Nanobody substitutions against a DUF4878 lipoprotein

The target was a DUF4878 domain-containing lipoprotein from Arcobacteraceae, and the sequence used may represent a single domain of it. The site was a mostly helical surface with an adjoining loop, where nonpolar side chains lay among charged ones.

Target sequence: MKTTIKVSILALSSAILFTACGGESPKDATEKFYNSLKNGDVATFKKYSTDSTQRLMGLTFTMGCFDKDLKQENELSACMKTIFKDLNSFKVVDVKENSKVNATVIVEEKTKDNVKNNILELEKLEDQWKVSINK

Starting nanobody: QVQLVQSGGGLVQAGGSLRLSCAASVRLSDIPLMGWYRQAPGKQRELVADIIIDGSTKYADSGKGRFTISRDNAKNTVYLQMNRLKPEDTAVYYCHAPGFLDLWYDAWGQGTQVTVSS

Computed backbone of the complex, before any changes:
Amino acid sequence: MKTTIKVSILALSSAILFTACGGESPKDATEKFYNSLKNGDVATFKKYSTDSTQRLMGLTFTMGCFDKDLKQENELSACMKTIFKDLNSFKVVDVKENSKVNATVIVEEKTKDNVKNNILELEKLEDQWKVSINK
Amino acid sequence: QVQLVQSGGGLVQAGGSLRLSCAASVRLSDIPLMGWYRQAPGKQRELVADIIIDGSTKYADSGKGRFTISRDNAKNTVYLQMNRLKPEDTAVYYCHAPGFLDLWYDAWGQGTQVTVSS
Repeated sequence: MKTTIKVSILALSSAILFTACGGESPKDATEKFYNSLKNGDVATFKKYSTDSTQRLMGLTFTMGCFDKDLKQENELSACMKTIFKDLNSFKVVDVKENSKVNATVIVEEKTKDNVKNNILELEKLEDQWKVSINK
Repeated sequence: QVQLVQSGGGLVQAGGSLRLSCAASVRLSDIPLMGWYRQAPGKQRELVADIIIDGSTKYADSGKGRFTISRDNAKNTVYLQMNRLKPEDTAVYYCHAPGFLDLWYDAWGQGTQVTVSS
């Protein structure tokens, strides 16, 4: 099964005018998250996603890689690379910091045959921006 | 740790039906995915059907159109309804809650024999 990260659609405004004077930005965290999926970097995936996001994405990985033991990080790493092999590139095209601890990030994803935007919600927990799927 | 307790199964003539049950010791809302597998003598264990927490299902070709997986959250039980059974469906059937990192339970049911006579 080919899998795209699912995100709710939100109203948008450009927020890229803010320059952080320290710490990571929602844009930086989003890029780390996407790169972790493409590279099979389980540690970075866990760092830049909430537990609820990890639990929900477990469905994507388990259904797409049903022959792997995904308790094992090396198996999950291989699964990530398989699931996301068709994601050729991505680009953060908009960021809206809705509050000090909530942000909406728009990501343009390019596959071989398609270009589309994903809308991600991010939540700041313990001074760390994480991709948040609150469902 | 989670326990999956199976019931149902038995001997049935070809063309008949059986319903397998798999009761979980925790709420099904805490088990994002449940599956049924089967293993015939001398063969590798194979997937039969999966169901996820939102109710979406996936079926292996061998049982597609004949088998239905369902979940009853109130009874903490997942079912496999098997219709129009064939001798080739003879196997030990297992329910499974696969693990994912340290976030999901990982458990197998004890197995239930299904025997389909010709």

All structures and outcomes described here were predicted by computer, and none was checked by experiment. Residues are numbered sequentially along each chain, without an antibody numbering scheme.

At the start, the nanobody's CDR1 and CDR2 rested on target L59 and M63, while CDR3 supplied the remaining contacts, including the target helix from Q54 to T62 and loop residues L70 and K71. Each round made one or more substitutions in the incumbent, the best nanobody so far, and was judged against it.

Round 1. D106E, in CDR3, ranked far lower. The aspartate had formed a salt bridge with target K71, and the variant could not be placed reliably on the target. Glutamate keeps the charge but adds a methylene, so the reach of this side chain probably mattered.

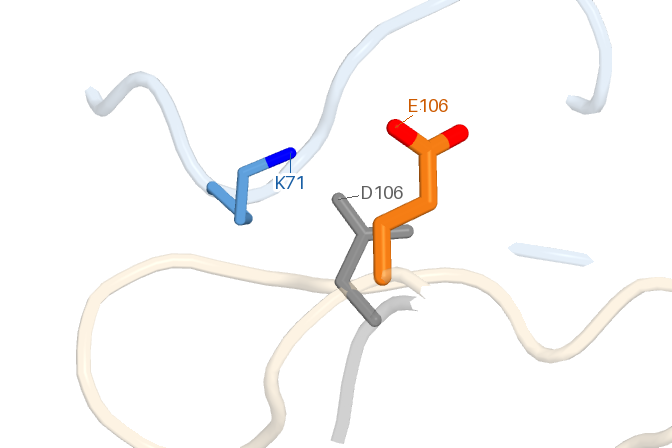
D106E beside target K71, overlaid on the earlier pose, with the old side chain in gray, the new in orange and the target in blue. These views use one predicted model apiece and draw its polar contacts as dashes; some don't hold up in repeat predictions, and the text doesn't count them.

Round 2. P98Y/F100N/W104D sharply decreased predicted affinity. In CDR3, P98 had touched target T62, F100 had nestled among target G58, F61, L70 and L76, and W104 had lain along the helix. No dependable binding mode remained. Trading two aromatic rings for small polar groups plausibly removed much of the nonpolar contact, although the three effects could not be separated.

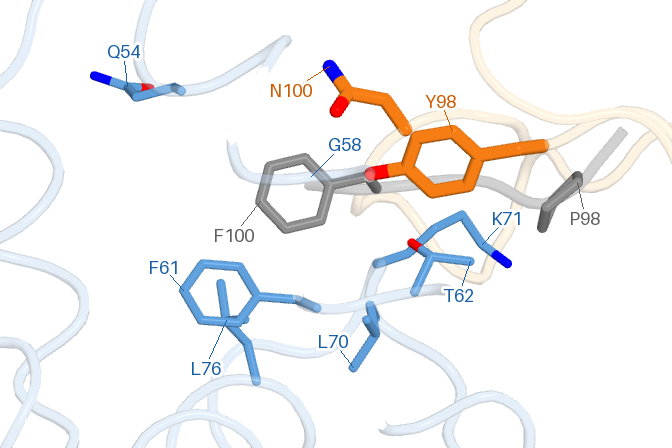
F100N and P98Y overlaid on the earlier pose, near target G58, F61, T62, L70 and L76.

Round 3. L101F gave a much poorer predicted binder. This CDR3 leucine had leaned on target K46 and L76 while its backbone hydrogen-bonded to that of target L70. Phenylalanine is also nonpolar, but its rigid ring may have been too bulky; the modelled complex was too uncertain to confirm this.

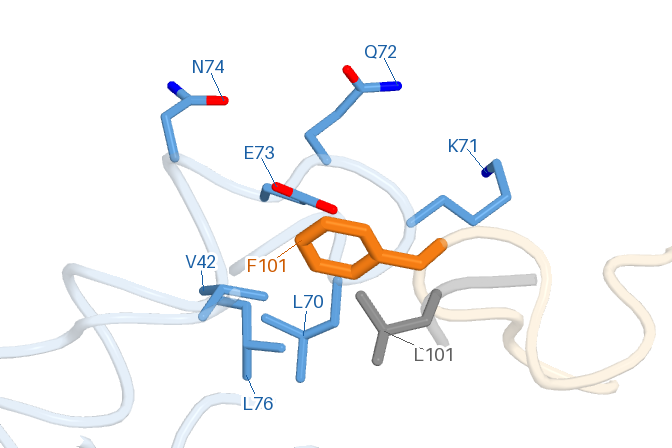
L101F overlaid on the earlier pose, near target V42, L70, E73 and L76.

Round 4. The predicted effect of I52L, in CDR2, was strongly negative. Isoleucine had sat against target L59 and M63, whereas the leucine variant found no convincing placement. Since these residues are isomers, the result suggested a sensitivity to where the side chain branches.

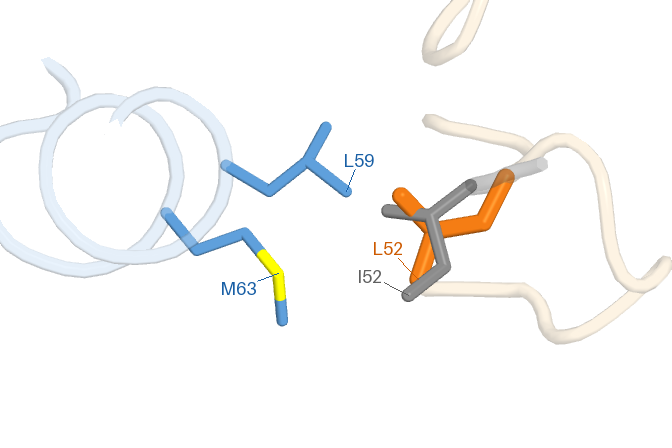
I52L with target L59 and M63.

Round 5. K58G, also in CDR2, ranked lower. The lysine had only grazed target M63 and F66, and glycine made no lasting contact, although nanobody L33 gained one with target T62. So small a contact loss hardly explained the result; glycine may have loosened the local backbone.

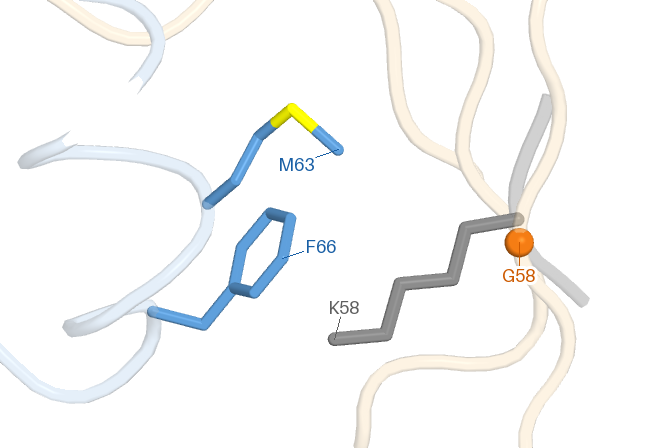
K58G with target M63 and F66.

Round 6. F100V was predicted to be very harmful. The CDR3 ring had spanned target G58 and F61 in the helix and L70 in the loop, also reaching L76. With valine the binding mode was unresolved, perhaps because a short, branched side chain could not cover that distance.

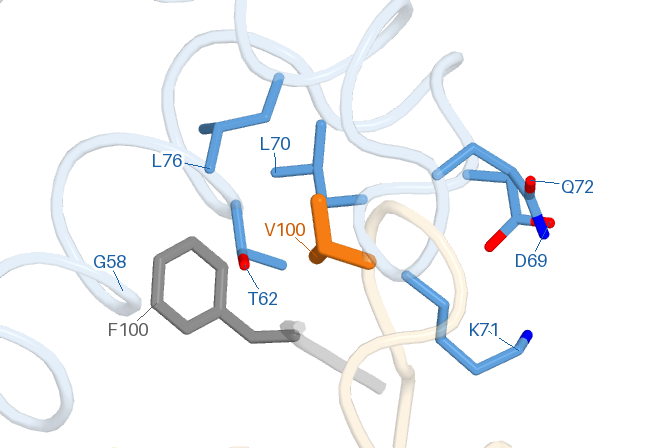
F100V overlaid on the earlier pose, near target G58, T62, L70 and L76.

Round 7. With D106L, predicted affinity decreased steeply. Leucine resembles aspartate in shape but has no charge to pair with target K71, and no trustworthy complex emerged. Together with round 1, this suggested that the position needed both a negative charge and a short reach.

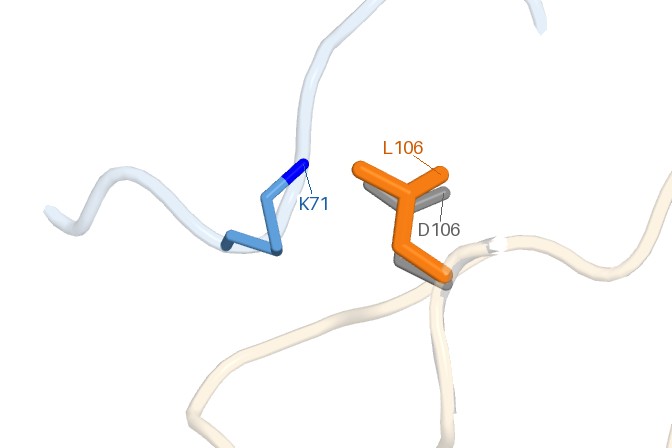
D106L overlaid on the earlier pose, beside target K71.

Round 8. W104I ranked far lower than the incumbent. The CDR3 tryptophan had covered target R55, G58, L59 and T62 and hydrogen-bonded to the R55 backbone. Isoleucine offers neither a broad face nor a side-chain hydrogen-bond donor, which may explain why the variant lacked a clear placement.

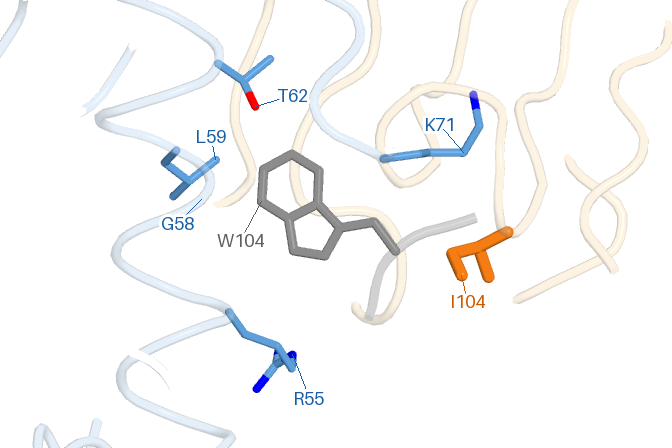
W104I overlaid on the earlier pose, near target R55, G58, L59 and T62.

Round 9. D54L/G99N/D106E produced a much poorer predicted binder. D54 in CDR2 had made no stable contact, G99 in CDR3 had brushed target L70 and K71, and D106 had held the salt bridge. The new contacts could not be assigned. D106E alone had been very damaging, so little could be learned about its companions.

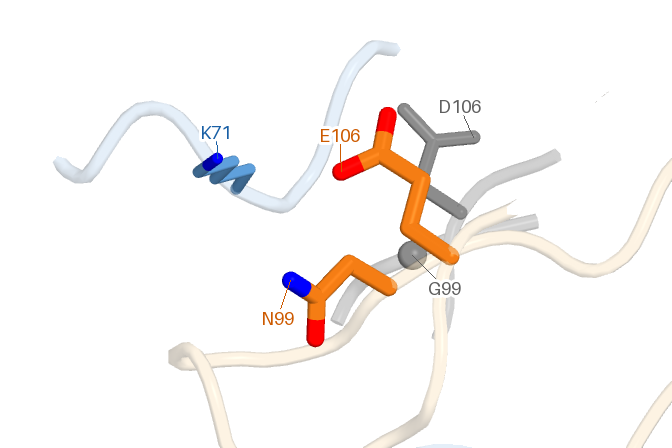
D106E and G99N with target K71.

Round 10. F100L had a strongly negative predicted effect. Leucine is larger than valine, yet it too left the complex poorly defined. The hollow lined by target F61, L70 and L76 apparently called for the size or flatness of a ring as well as nonpolar character.

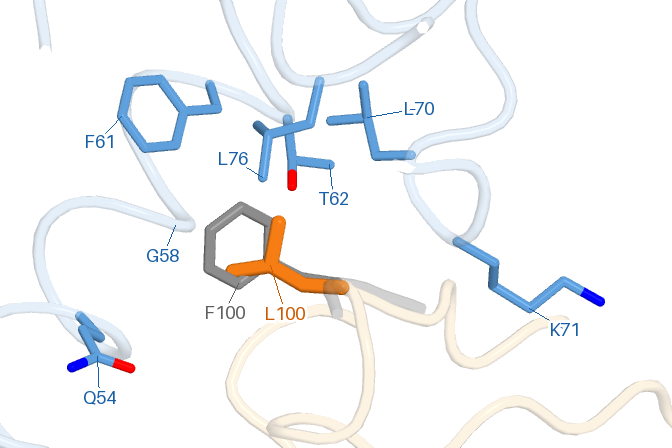
F100L among target G58, F61, L70 and L76.

Round 11. L33R, in CDR1, ranked about the same and was not kept. Leucine had touched target L59 and M63; in a shifted pose, arginine lay against target F66 and hydrogen-bonded to the backbones of F66 and K68. Nanobody P32 and I52 gained contact with target T62, but I52 left target L59, and F100 and L101 lost their links to target L70. Gains and losses seemed to cancel.

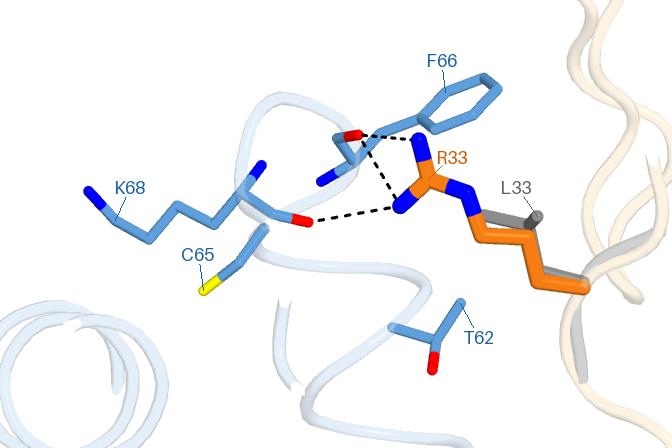
L33R near target T62, F66 and K68, with the old binder overlaid on the new pose.

Round 12. D50L/D54G/Y105D increased predicted affinity and became the incumbent. None of the replaced residues had engaged the target steadily. Now L50 in CDR2 met target M63 and F66, nonpolar partners suited to leucine, and D105 in CDR3 formed a salt bridge with target K71, while G54 in CDR2 stayed uninvolved. Nanobody L101 gained a backbone hydrogen bond to target K71, though W104 lost its bond to target R55 and D106 came near the like charge of target D69. No single substitution could be credited.

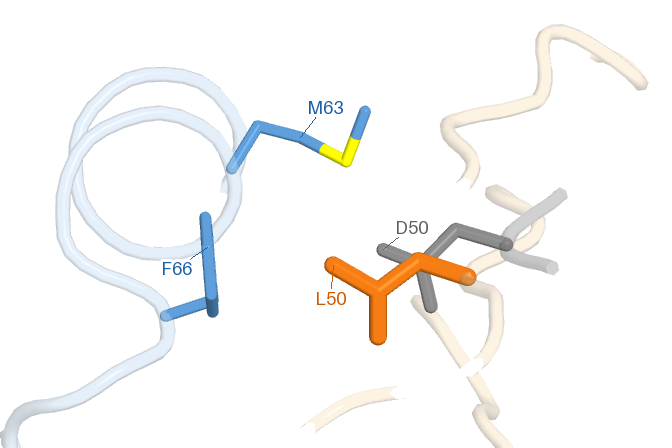
D50L with target M63 and F66.

Round 13. L50D/D102R/L103T ranked far lower. The nanobody adopted a different pose, in which position 50 exchanged target M63 and F66 for a salt bridge with target R55. In CDR3, position 102 went from skimming target K71 to meeting target F84 and E109, and position 103 gave up target Q54 and R55 for a faint touch on T60. New salt bridges apparently did not make up for the lost arrangement.

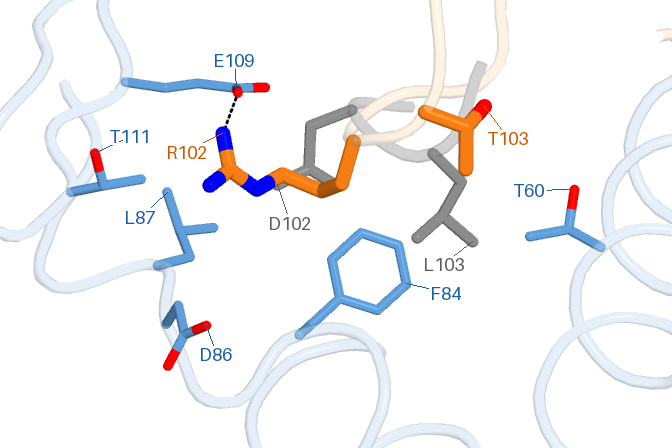
D102R and L103T near target T60, F84 and E109, with the old binder overlaid on the new pose.

Round 14. D105R was predicted to be helpful and was carried forward. The aspartate's salt bridge to target K71 disappeared, and arginine found no steady partner. However, nanobody D106 now paired with K71, and W104 regained target T62. Some contacts were lost, including those of P98 with target T62 and W104 with target R55. The benefit was probably indirect: two neighbouring aspartates may have competed for one lysine.

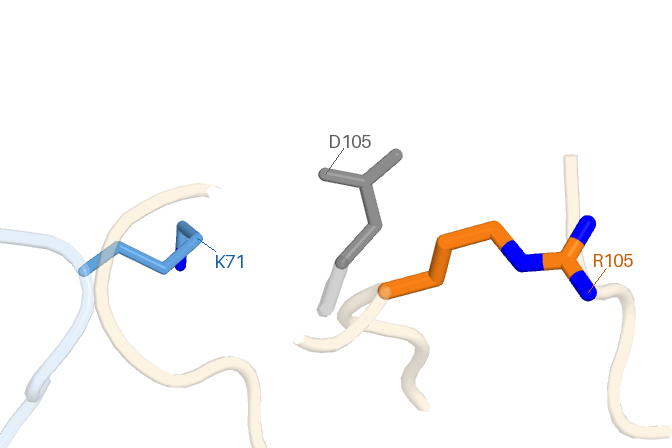
D105R with target K71.

Round 15. L103E greatly decreased predicted affinity. This CDR3 leucine had rested on target Q54 and R55, with a backbone hydrogen bond to R55, and the variant had no reliable pose. Although glutamate can pair with arginine, the nonpolar stems of those target side chains may have mattered more, and nearby target D51 could have repelled it.

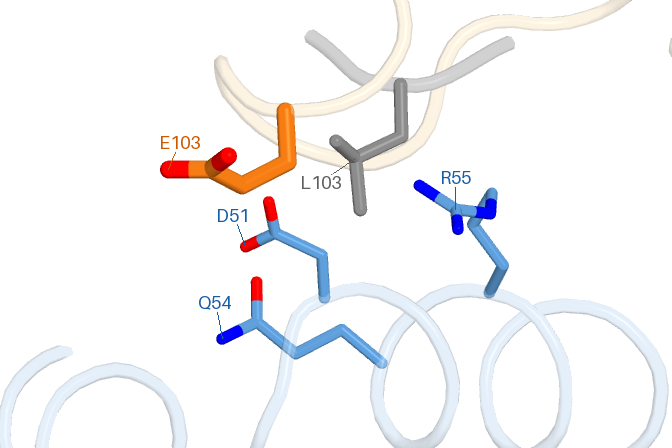
L103E with target D51, Q54 and R55.

Round 16. S56G was predicted to be harmless but brought no gain, so the incumbent stayed. Neither residue at this CDR2 position made a persistent contact with the target, which fitted the neutral result.

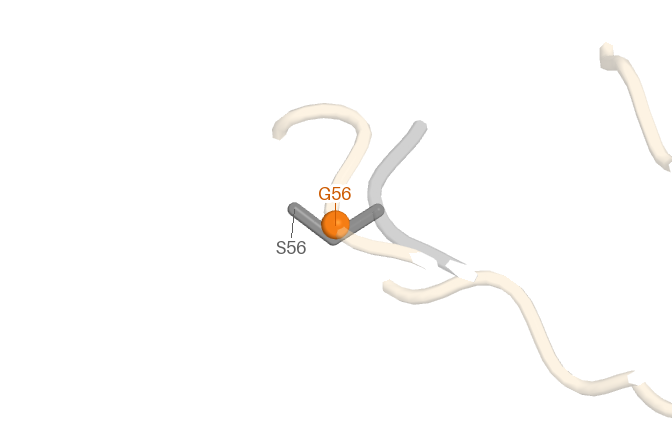
S56G, with no target residue close enough to be drawn.

Round 17. L33V yielded a better predicted binder and was kept. In the incumbent, this CDR1 leucine had touched target T62 and M63. Valine kept only T62, and nanobody P98 recovered its own contact with that threonine. The smaller side chain may have let its neighbours settle more closely against the helix.

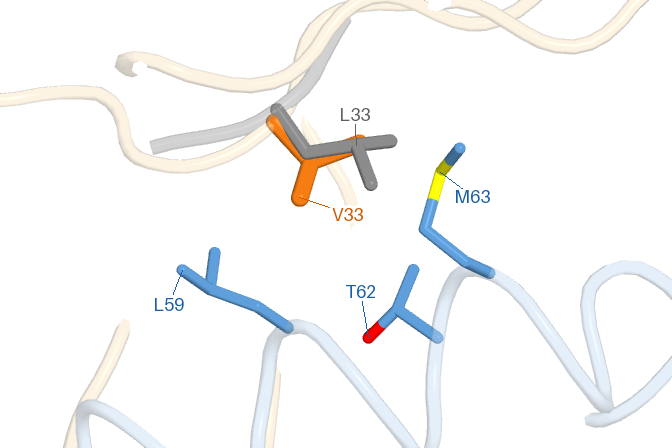
L33V with target L59, T62 and M63.

The best design overall came from round 17 and carried L33V/D50L/D54G/Y105R relative to the starting nanobody. It ranked far higher than the start, and its interface was modelled with confidence.

Final nanobody: QVQLVQSGGGLVQAGGSLRLSCAASVRLSDIPVMGWYRQAPGKQRELVALIIIGGSTKYADSGKGRFTISRDNAKNTVYLQMNRLKPEDTAVYYCHAPGFLDLWRDAWGQGTQVTVSS

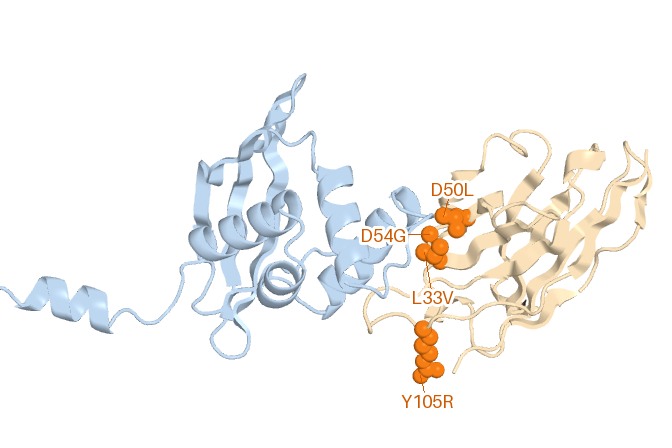
The whole final complex, with the target in pale blue, the binder in pale orange and side chains that differ from the start as orange spheres.

Against this target, the predictions favored a closely fitted, largely nonpolar CDR3. Its core was an aromatic F100 between the target's helix and loop, L101 against target K46 and L76, L103 along target Q54 and R55, and a broad W104 over target G58, L59 and T62. A short acid, D106, supplied the salt bridge to target K71. Around that core they favored modest nonpolar side chains: V33 and P98 on target T62, I52 on target L59 and M63, and L50 on M63, although L50 was never tested alone. Nanobody Y37 and L47 in the framework, with K58 in CDR2, engaged target F66.

The predictions disfavored replacing the rings at nanobody positions 100 and 104 with smaller side chains, adding a ring at 101 or an acid at 103, lengthening or neutralizing 106, and putting glycine at 58. At 105, arginine was preferred to aspartate despite making no steady contact. Shape appeared to count as much as chemical class, since even I52L and D106E carried large predicted costs.